Designing a minibinder against a DUF721 domain-containing protein

The binder covers a surface where a helix of the target lies beside the edge of a β-sheet, with exposed hydrophobic side chains among charged ones. The target is a DUF721 domain-containing protein from Acidobacteriota, and the binder is a 94-residue minibinder with three helices. All structures and binding effects described here come from computation, not measurement.

Target sequence: MKQSRPVARQPQNALNQYVAALEEVYPAAKGRAHITVRSDNRVMVSVPLPTRVRERMRLFDQMAEVGTKLLLETDQYIILSGQ

Starting binder: NSDRLERKYKARIRELLEEVKRKEKEVDRIKREIEKTGEELDEEKEEVDGILDKVEEVKQALNEFEKGGVDPEDALYILNVLEQYIVDLKSLIQ

Here is the predicted structure of the unmutated complex.
């Protein structure tokens, strides 16, 4: 069975890739991501973050790399946050 | 279209630089409050100092970007890091 149309690049697709990458590097986020769209089309992915600053900053650095690639590829701006 | 994307986010990067400067002042004020109380809150002081170090790194990178010394992908990476840190600083300060 052939697909009737290819998957288009959409904000939803970028968000799915971002969350998948997050869950890979930080499994505690699994099933806990809450999505909020902020001003200027910034998408905020909120999860319970590591409590130690160094772990949290490392996670931010890792996810900034993912977010930057998705911004360049899809024009979708995604950031990680707590809660 | 890398020129268009760069122009779009250059204005945003400048806005973030101003926001970082405001948050830096707020974090500096909190640091002084901790020192003034005379309490030894070593873990919280280390957290504040770590954030201030990262803020300074981002300020330097943004200044280099404005001089044309940082390629656009690095600038966008810095933007993402900075926005995450600003949100995190807000939760620390409350």
């Amino acid at each position: 069975m052939k697909q009737s149309r290819p998957v288009a690049r959409q904000p939803q697709n970028a968000l799915n890739q971002y969350v998948a990458a997050l869950e890979e590097v930080y499994p505690a986020a699994k099933g806990r991501a809450h999505i909020t769209v902020r001003s200027d089309n910034r998408v905020m992915v909120s999860v319970p973050l590591p409590t130690r600053v160094r772990e949290r900053m490392r996670l931010f650095d890792q996810m900034a790399e993912v977010g930057t690639k998705l911004l360049l590829e899809t024009d979708q701006y995604i950031i990680l946050s707590g809660q | 279209n890398s020129d268009r994307l760069e122009r779009k986010y250059k204005a945003r990067i400048r806005e973030l630089l101003e926001e970082v400067k405001r948050k830096e002042k707020e974090v500096d004020r909190i640091k002084r409050e901790i020192e003034k109380t005379g309490e030894e809150l070593d873990e919280e002081k280390e957290e504040v100092d770590g954030i201030l170090d990262k803020v300074e790194e981002v300020k330097q990178a943004l200044n280099e970007f404005e001089k044309g010394g940082v390629d656009p992908e690095d600038a966008l990476y810095i933007l993402n890091v900075l926005e995450q840190y600003i949100v995190d600083l807000k939760s620390l300060i409350q």

Trial 1. The thing to know about E83H is that it is predicted to weaken the interaction greatly. On binder helix 3, Glu83 forms a salt bridge with target Arg42 and rests against target Tyr77 and Ile79. The histidine variant has no reliable modelled pose, so its contacts cannot be read, but losing the negative charge is a plausible cause.

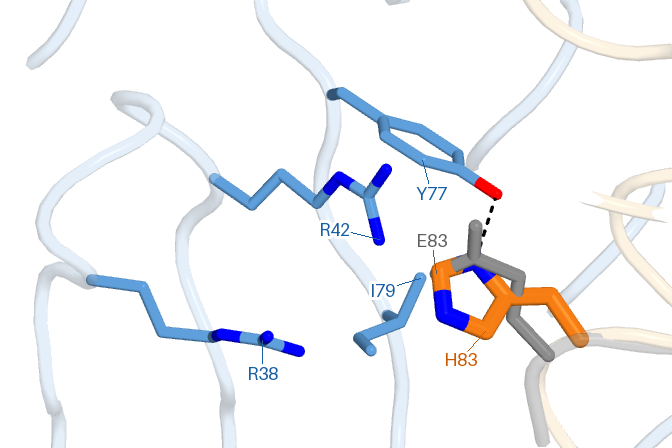
E83H near target Arg38, Arg42, Tyr77 and Ile79, with the old side chain gray, the new one orange and target residues blue. Only one of the repeated predictions is pictured each time, with dashes for its possible hydrogen bonds; the text goes by what most predictions agree on, which may be fewer bonds.

Trial 2. Benchmarked against the best design so far, Y9K ranks higher for predicted binding and is carried forward. Tyr9, on binder helix 1, lies against target Leu71 and hydrogen-bonds to target Asp75, whereas lysine makes no lasting contact. Binder Leu5 and Lys8 also let go of the target. Binder Lys54 gains a salt bridge with target Asp61, while binder Lys23 approaches the like-charged target Arg42. The binder may settle differently, but these contacts do not clearly explain the gain.

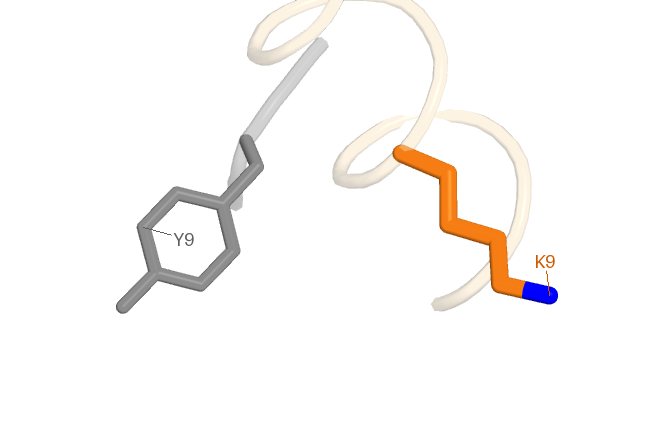
Y9K, with the old binder laid onto the new pose and no target residue close enough to draw.

Trial 3. Y77R versus the best design so far: weaker predicted binding. Binder Tyr77, on helix 3, sits over target Ala64 and Glu65. Arginine keeps both contacts and adds packing and a backbone hydrogen bond with target Thr68, and binder Glu46 pairs with target Arg54. The added contacts leave the decline unexplained, though a flat ring may cover this helix better than a flexible, charged chain.

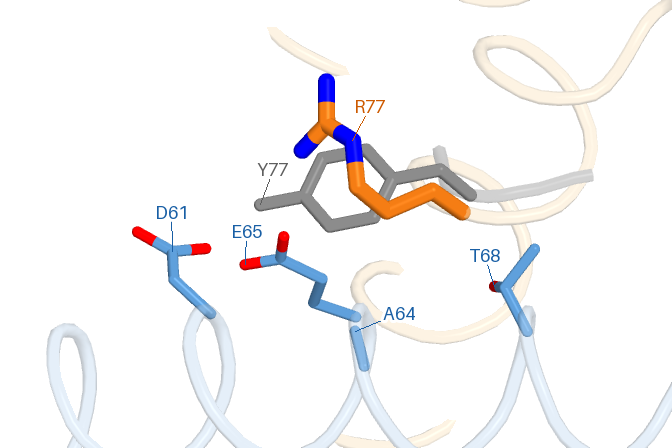
Y77R beside target Asp61, Ala64, Glu65 and Thr68.

Trial 4. The E47L mutant is expected to bind far more avidly than the best design so far, and it joins Y9K. On binder helix 2, Glu47 touches only target Val53, while leucine reaches both Val53 and Met57. Replacing a carboxylate with hydrocarbon probably suits this greasy patch. Nearby, binder Glu43 and Glu46 gain salt bridges with target Arg56 and Arg54 respectively, although binder Lys54 loses its bridge to target Asp61.

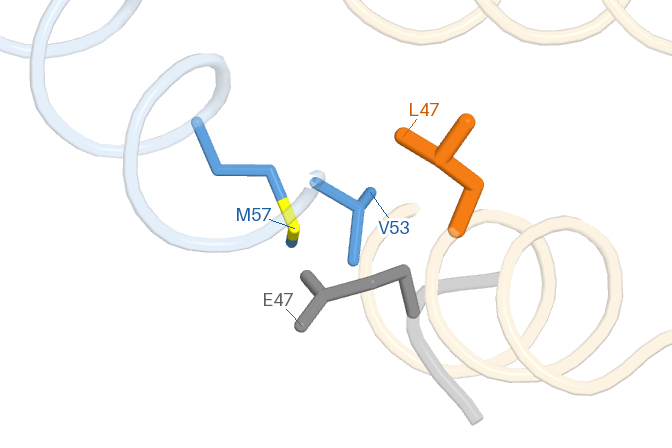
E47L beside target Val53 and Met57, with the old binder laid onto the new pose.

Trial 5. Q84S leaves the predicted interaction about where it is and is not kept. Gln84, on binder helix 3, hydrogen-bonds to the backbone of target Phe60 and Leu80 and lies against Phe60 and Ile79. Serine retains the Leu80 bond and the Phe60 packing, which suggests that a small polar residue can do the essential work.

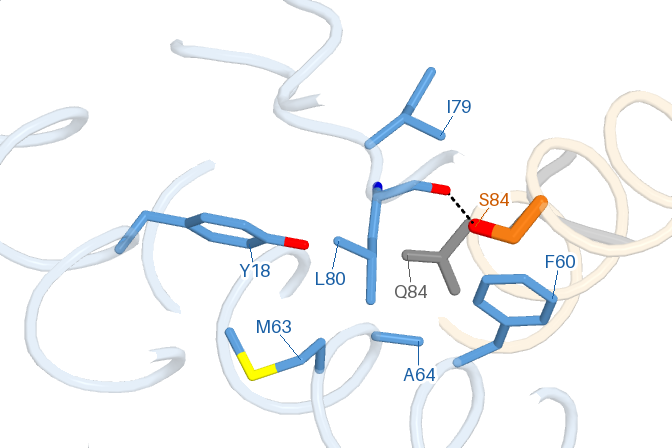
Q84S among target Tyr18, Phe60, Met63, Ala64, Ile79 and Leu80.

Trial 6. Set against the best design so far, E73P ranks lower for predicted binding. Glu73, early in binder helix 3, leans on target Leu72, whereas proline only grazes Leu72 and Thr68. Shorter reach or a constrained backbone could be responsible.

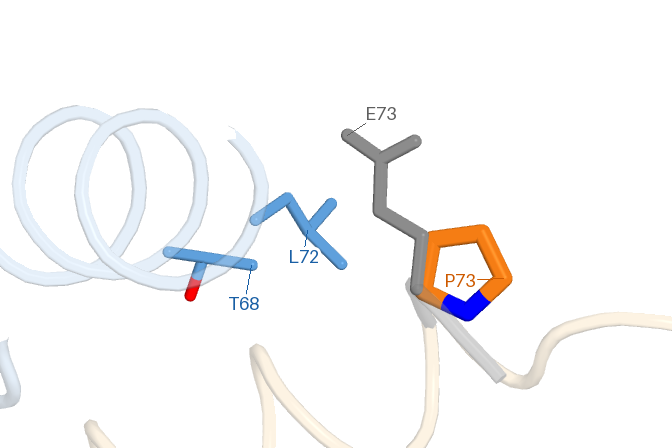
E73P near target Thr68 and Leu72.

Trial 7. S91K versus the best design so far: roughly equivalent in the prediction, and not kept. Ser91, near the end of binder helix 3, has no stable partner. Lysine reaches target Gly82 and hydrogen-bonds to its backbone, while the salt bridge between binder Glu43 and target Arg56 disappears. Either the changes offset each other or neither matters much.

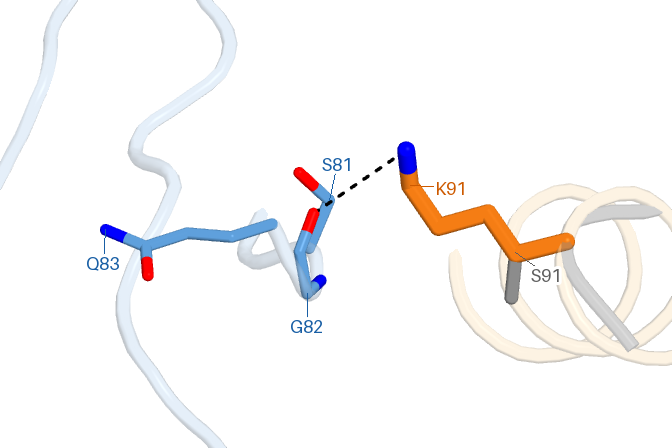
S91K near target Ser81, Gly82 and Gln83.

Trial 8. The E83H mutant, now made on Y9K/E47L, is expected to bind less avidly than the best design so far. In this background binder Glu83 bridges both target Arg38 and Arg42. Histidine keeps the contact with target Ile79 and hydrogen-bonds to target Tyr77, but forms neither salt bridge. A mostly neutral ring seems a poor substitute for an acid between two arginines.

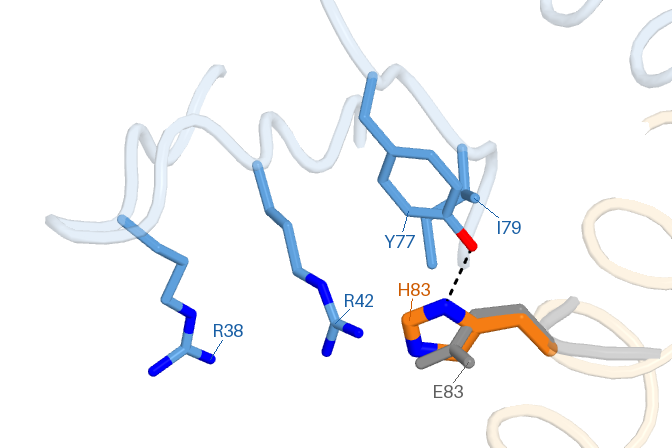
E83H beside target Arg38, Arg42, Tyr77 and Ile79.

Trial 9. The thing to know about N80T is that it weakens the modelled interaction. Asn80, on binder helix 3, covers target Ala64 and hydrogen-bonds to the backbone of target Ile78. Threonine still touches Ala64 but bonds to target Tyr77 instead. The longer amide is probably better placed to reach the strand's backbone.

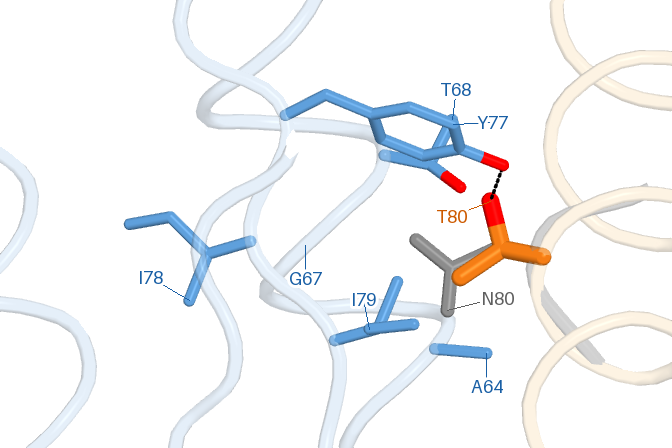
N80T among target Ala64, Gly67, Thr68, Tyr77, Ile78 and Ile79.

Trial 10. Benchmarked against the best design so far, E73D ranks lower for predicted binding. Aspartate preserves the charge and the contact with target Leu72, but binder Leu76 and Tyr77 lose their packing against target Leu71 and Thr68 respectively. Like proline, aspartate is shorter than glutamate and may seat this end of helix 3 differently.

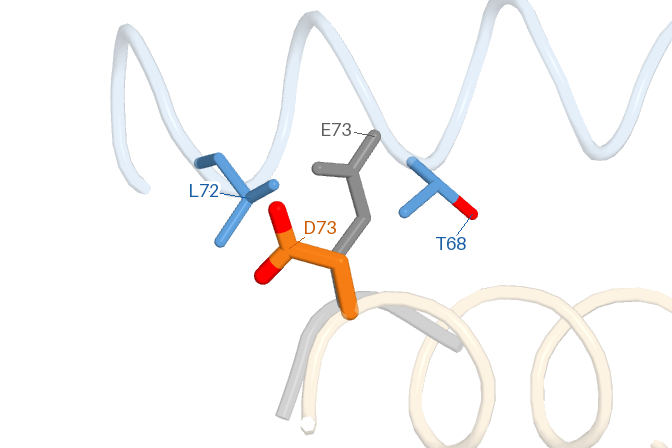
E73D near target Thr68 and Leu72.

Trial 11. E83W versus the best design so far: weaker computed binding. Tryptophan lies against target Arg42 and Ile79 but gives up both of glutamate's salt bridges, and binder Asn80 trades its bond to target Ile78 for one to Thr68. Together with the histidine results, this suggests that aromatic packing cannot replace the negative charge.

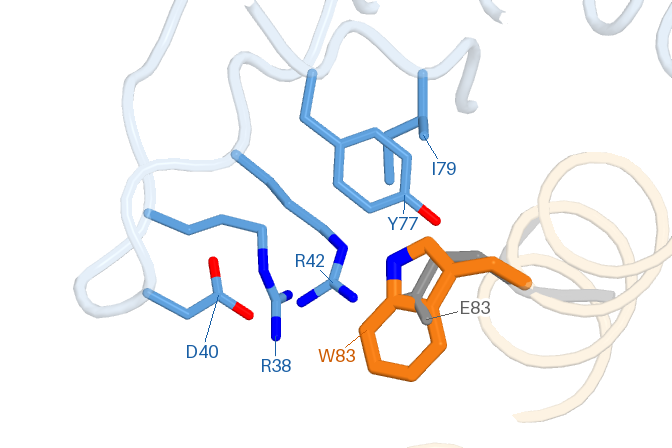
E83W near target Arg38, Asp40, Arg42, Tyr77 and Ile79.

Trial 12. The L76K mutant is expected to hold the target less tightly than the best design so far. Leu76, on binder helix 3, meets target Leu71, while lysine merely brushes Thr68, Leu71 and Leu72. Binder Asn80 also loses its bond to target Ile78. A charged tip is probably unwelcome among these leucines.

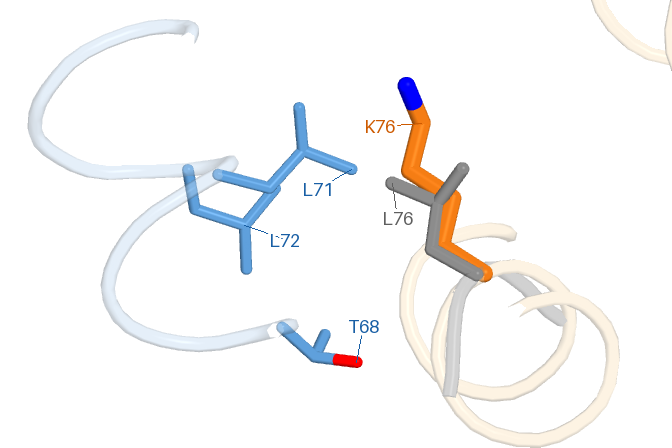
L76K beside target Thr68, Leu71 and Leu72.

Trial 13. D88E is predicted to weaken the interaction. Asp88, on binder helix 3, nestles against target Arg56 and Phe60 and forms a salt bridge with the arginine. Glutamate keeps the bridge and the Phe60 contact but no longer packs against Arg56. Binder Leu47, Leu76 and Asn80 each lose a contact too, so the extra methylene may shift the fit along the interface.

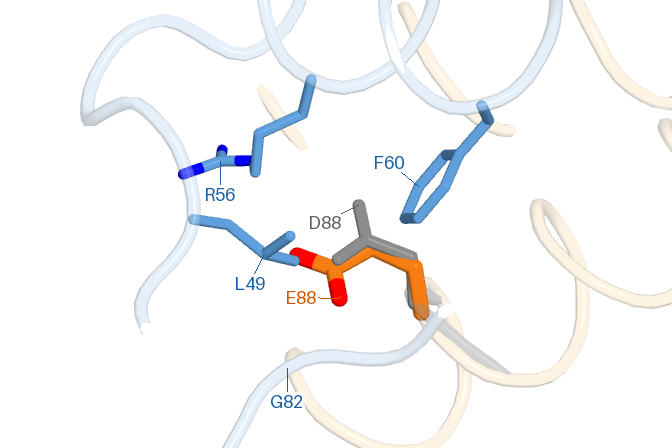
D88E near target Leu49, Arg56, Phe60 and Gly82.

Trial 14. Compared with the best design so far, E43Y ranks lower for predicted binding. Glu43, on binder helix 2, touches target Val53, hydrogen-bonds to its backbone and pairs with target Arg56. Tyrosine retains only the packing. Because the Arg56 bridge also vanishes in trial 7 without a net cost, the backbone bond may be the more important loss.

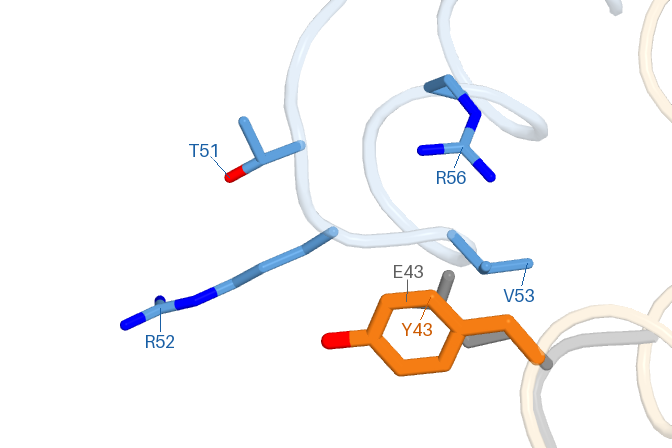
E43Y near target Thr51, Arg52, Val53 and Arg56.

Trial 15. L92F versus the best design so far: weaker predicted binding. Leu92, at the end of binder helix 3, only skims target Arg56, and phenylalanine just as lightly skims Arg56 and Val53. Binder Glu43 loses its bridge to Arg56 and binder Val81 gains contact with target Asp61, but these small changes offer no clear explanation.

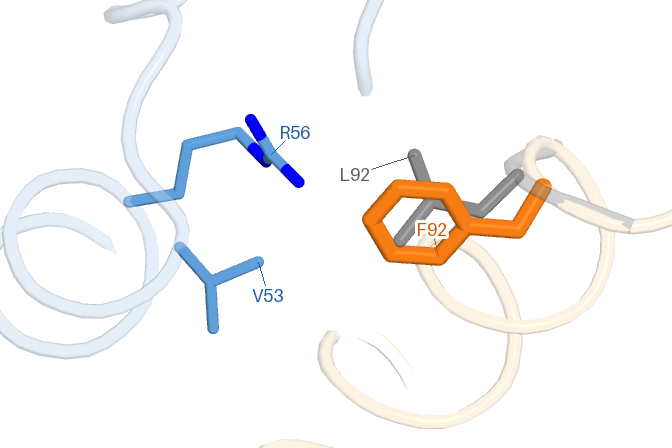
L92F near target Val53 and Arg56.

Trial 16. The Y85V mutant is expected to bind less avidly than the best design so far. Tyr85, on binder helix 3, spans target Met57 and Phe60 and hydrogen-bonds to target Asp61. Valine reaches only Met57. Binder Tyr77 picks up a bond to Asp61 and binder Glu44 replaces Glu43 at target Arg56, while binder Glu46 leaves target Arg54. The rearrangement apparently cannot make up for the missing ring and hydroxyl.

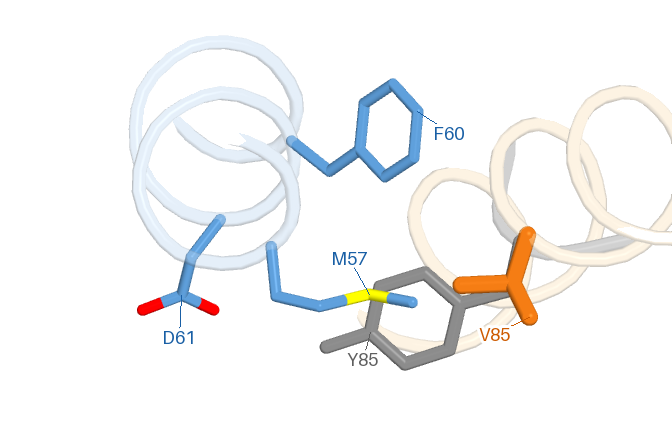
Y85V beside target Met57, Phe60 and Asp61.

Trial 17. The thing to know about E43T is that it weakens the predicted interaction greatly. Like tyrosine, threonine keeps only the packing against target Val53, losing the backbone bond and the salt bridge. Binder Leu76, Tyr77 and Asn80 also lose contacts with target Leu71, Thr68 and Ile78 respectively. This wider loosening may explain why the cost is larger.

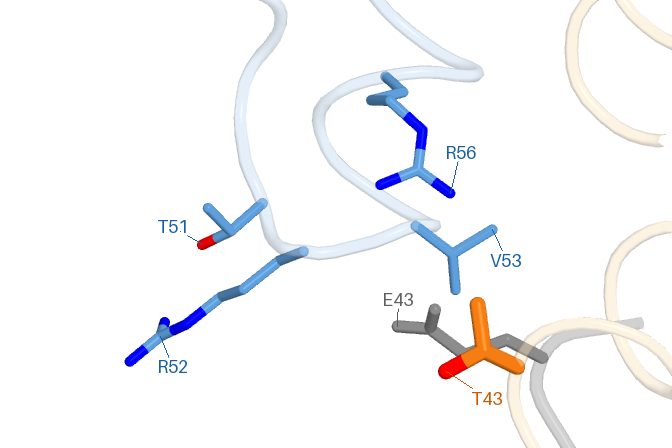
E43T near target Thr51, Arg52, Val53 and Arg56.

The best design overall is Y9K/E47L, which has a confidently modelled interface and is predicted to bind far better than the starting binder.

Final binder: NSDRLERKKKARIRELLEEVKRKEKEVDRIKREIEKTGEELDEEKELVDGILDKVEEVKQALNEFEKGGVDPEDALYILNVLEQYIVDLKSLIQ

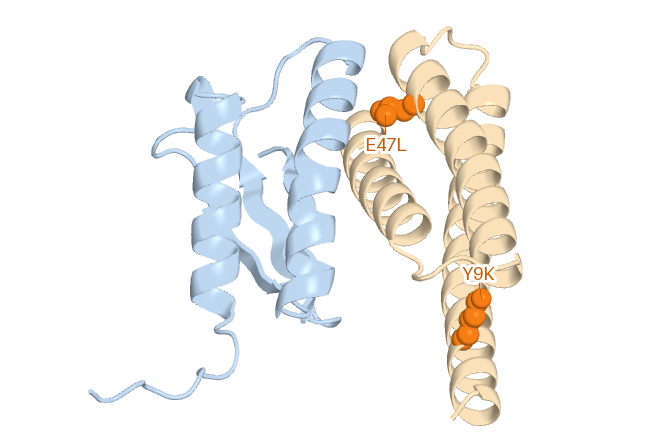
The final complex, with the target pale blue, the binder pale orange and the side chains that differ from the start as orange spheres.

The predictions favor a binder that engages this target through helices 2 and 3. They favor hydrophobic side chains on its greasy patches: binder Leu47 on target Val53 and Met57, and binder Leu76 on target Leu71. Tyrosine is preferred at binder position 85, over target Met57, Phe60 and Asp61, and at position 77, over target Ala64 and Glu65. Acids suit the arginines, with binder Glu83 at target Arg38 and Arg42, and binder Asp88 and Glu43 at target Arg56. Binder Glu43 and Asn80 also supply hydrogen bonds to the target's backbone. Binder position 84 tolerates serine and position 91 lysine, while position 9 does better with lysine than with a tyrosine that touches the target.

The predictions argue against removing the acids at binder positions 43 and 83, putting positive charge at 76 or 77, shrinking 80 or 85, or enlarging 92. Side-chain length appears to matter alongside charge, since swapping aspartate and glutamate at 73 or 88 lowers predicted binding, as does proline at 73.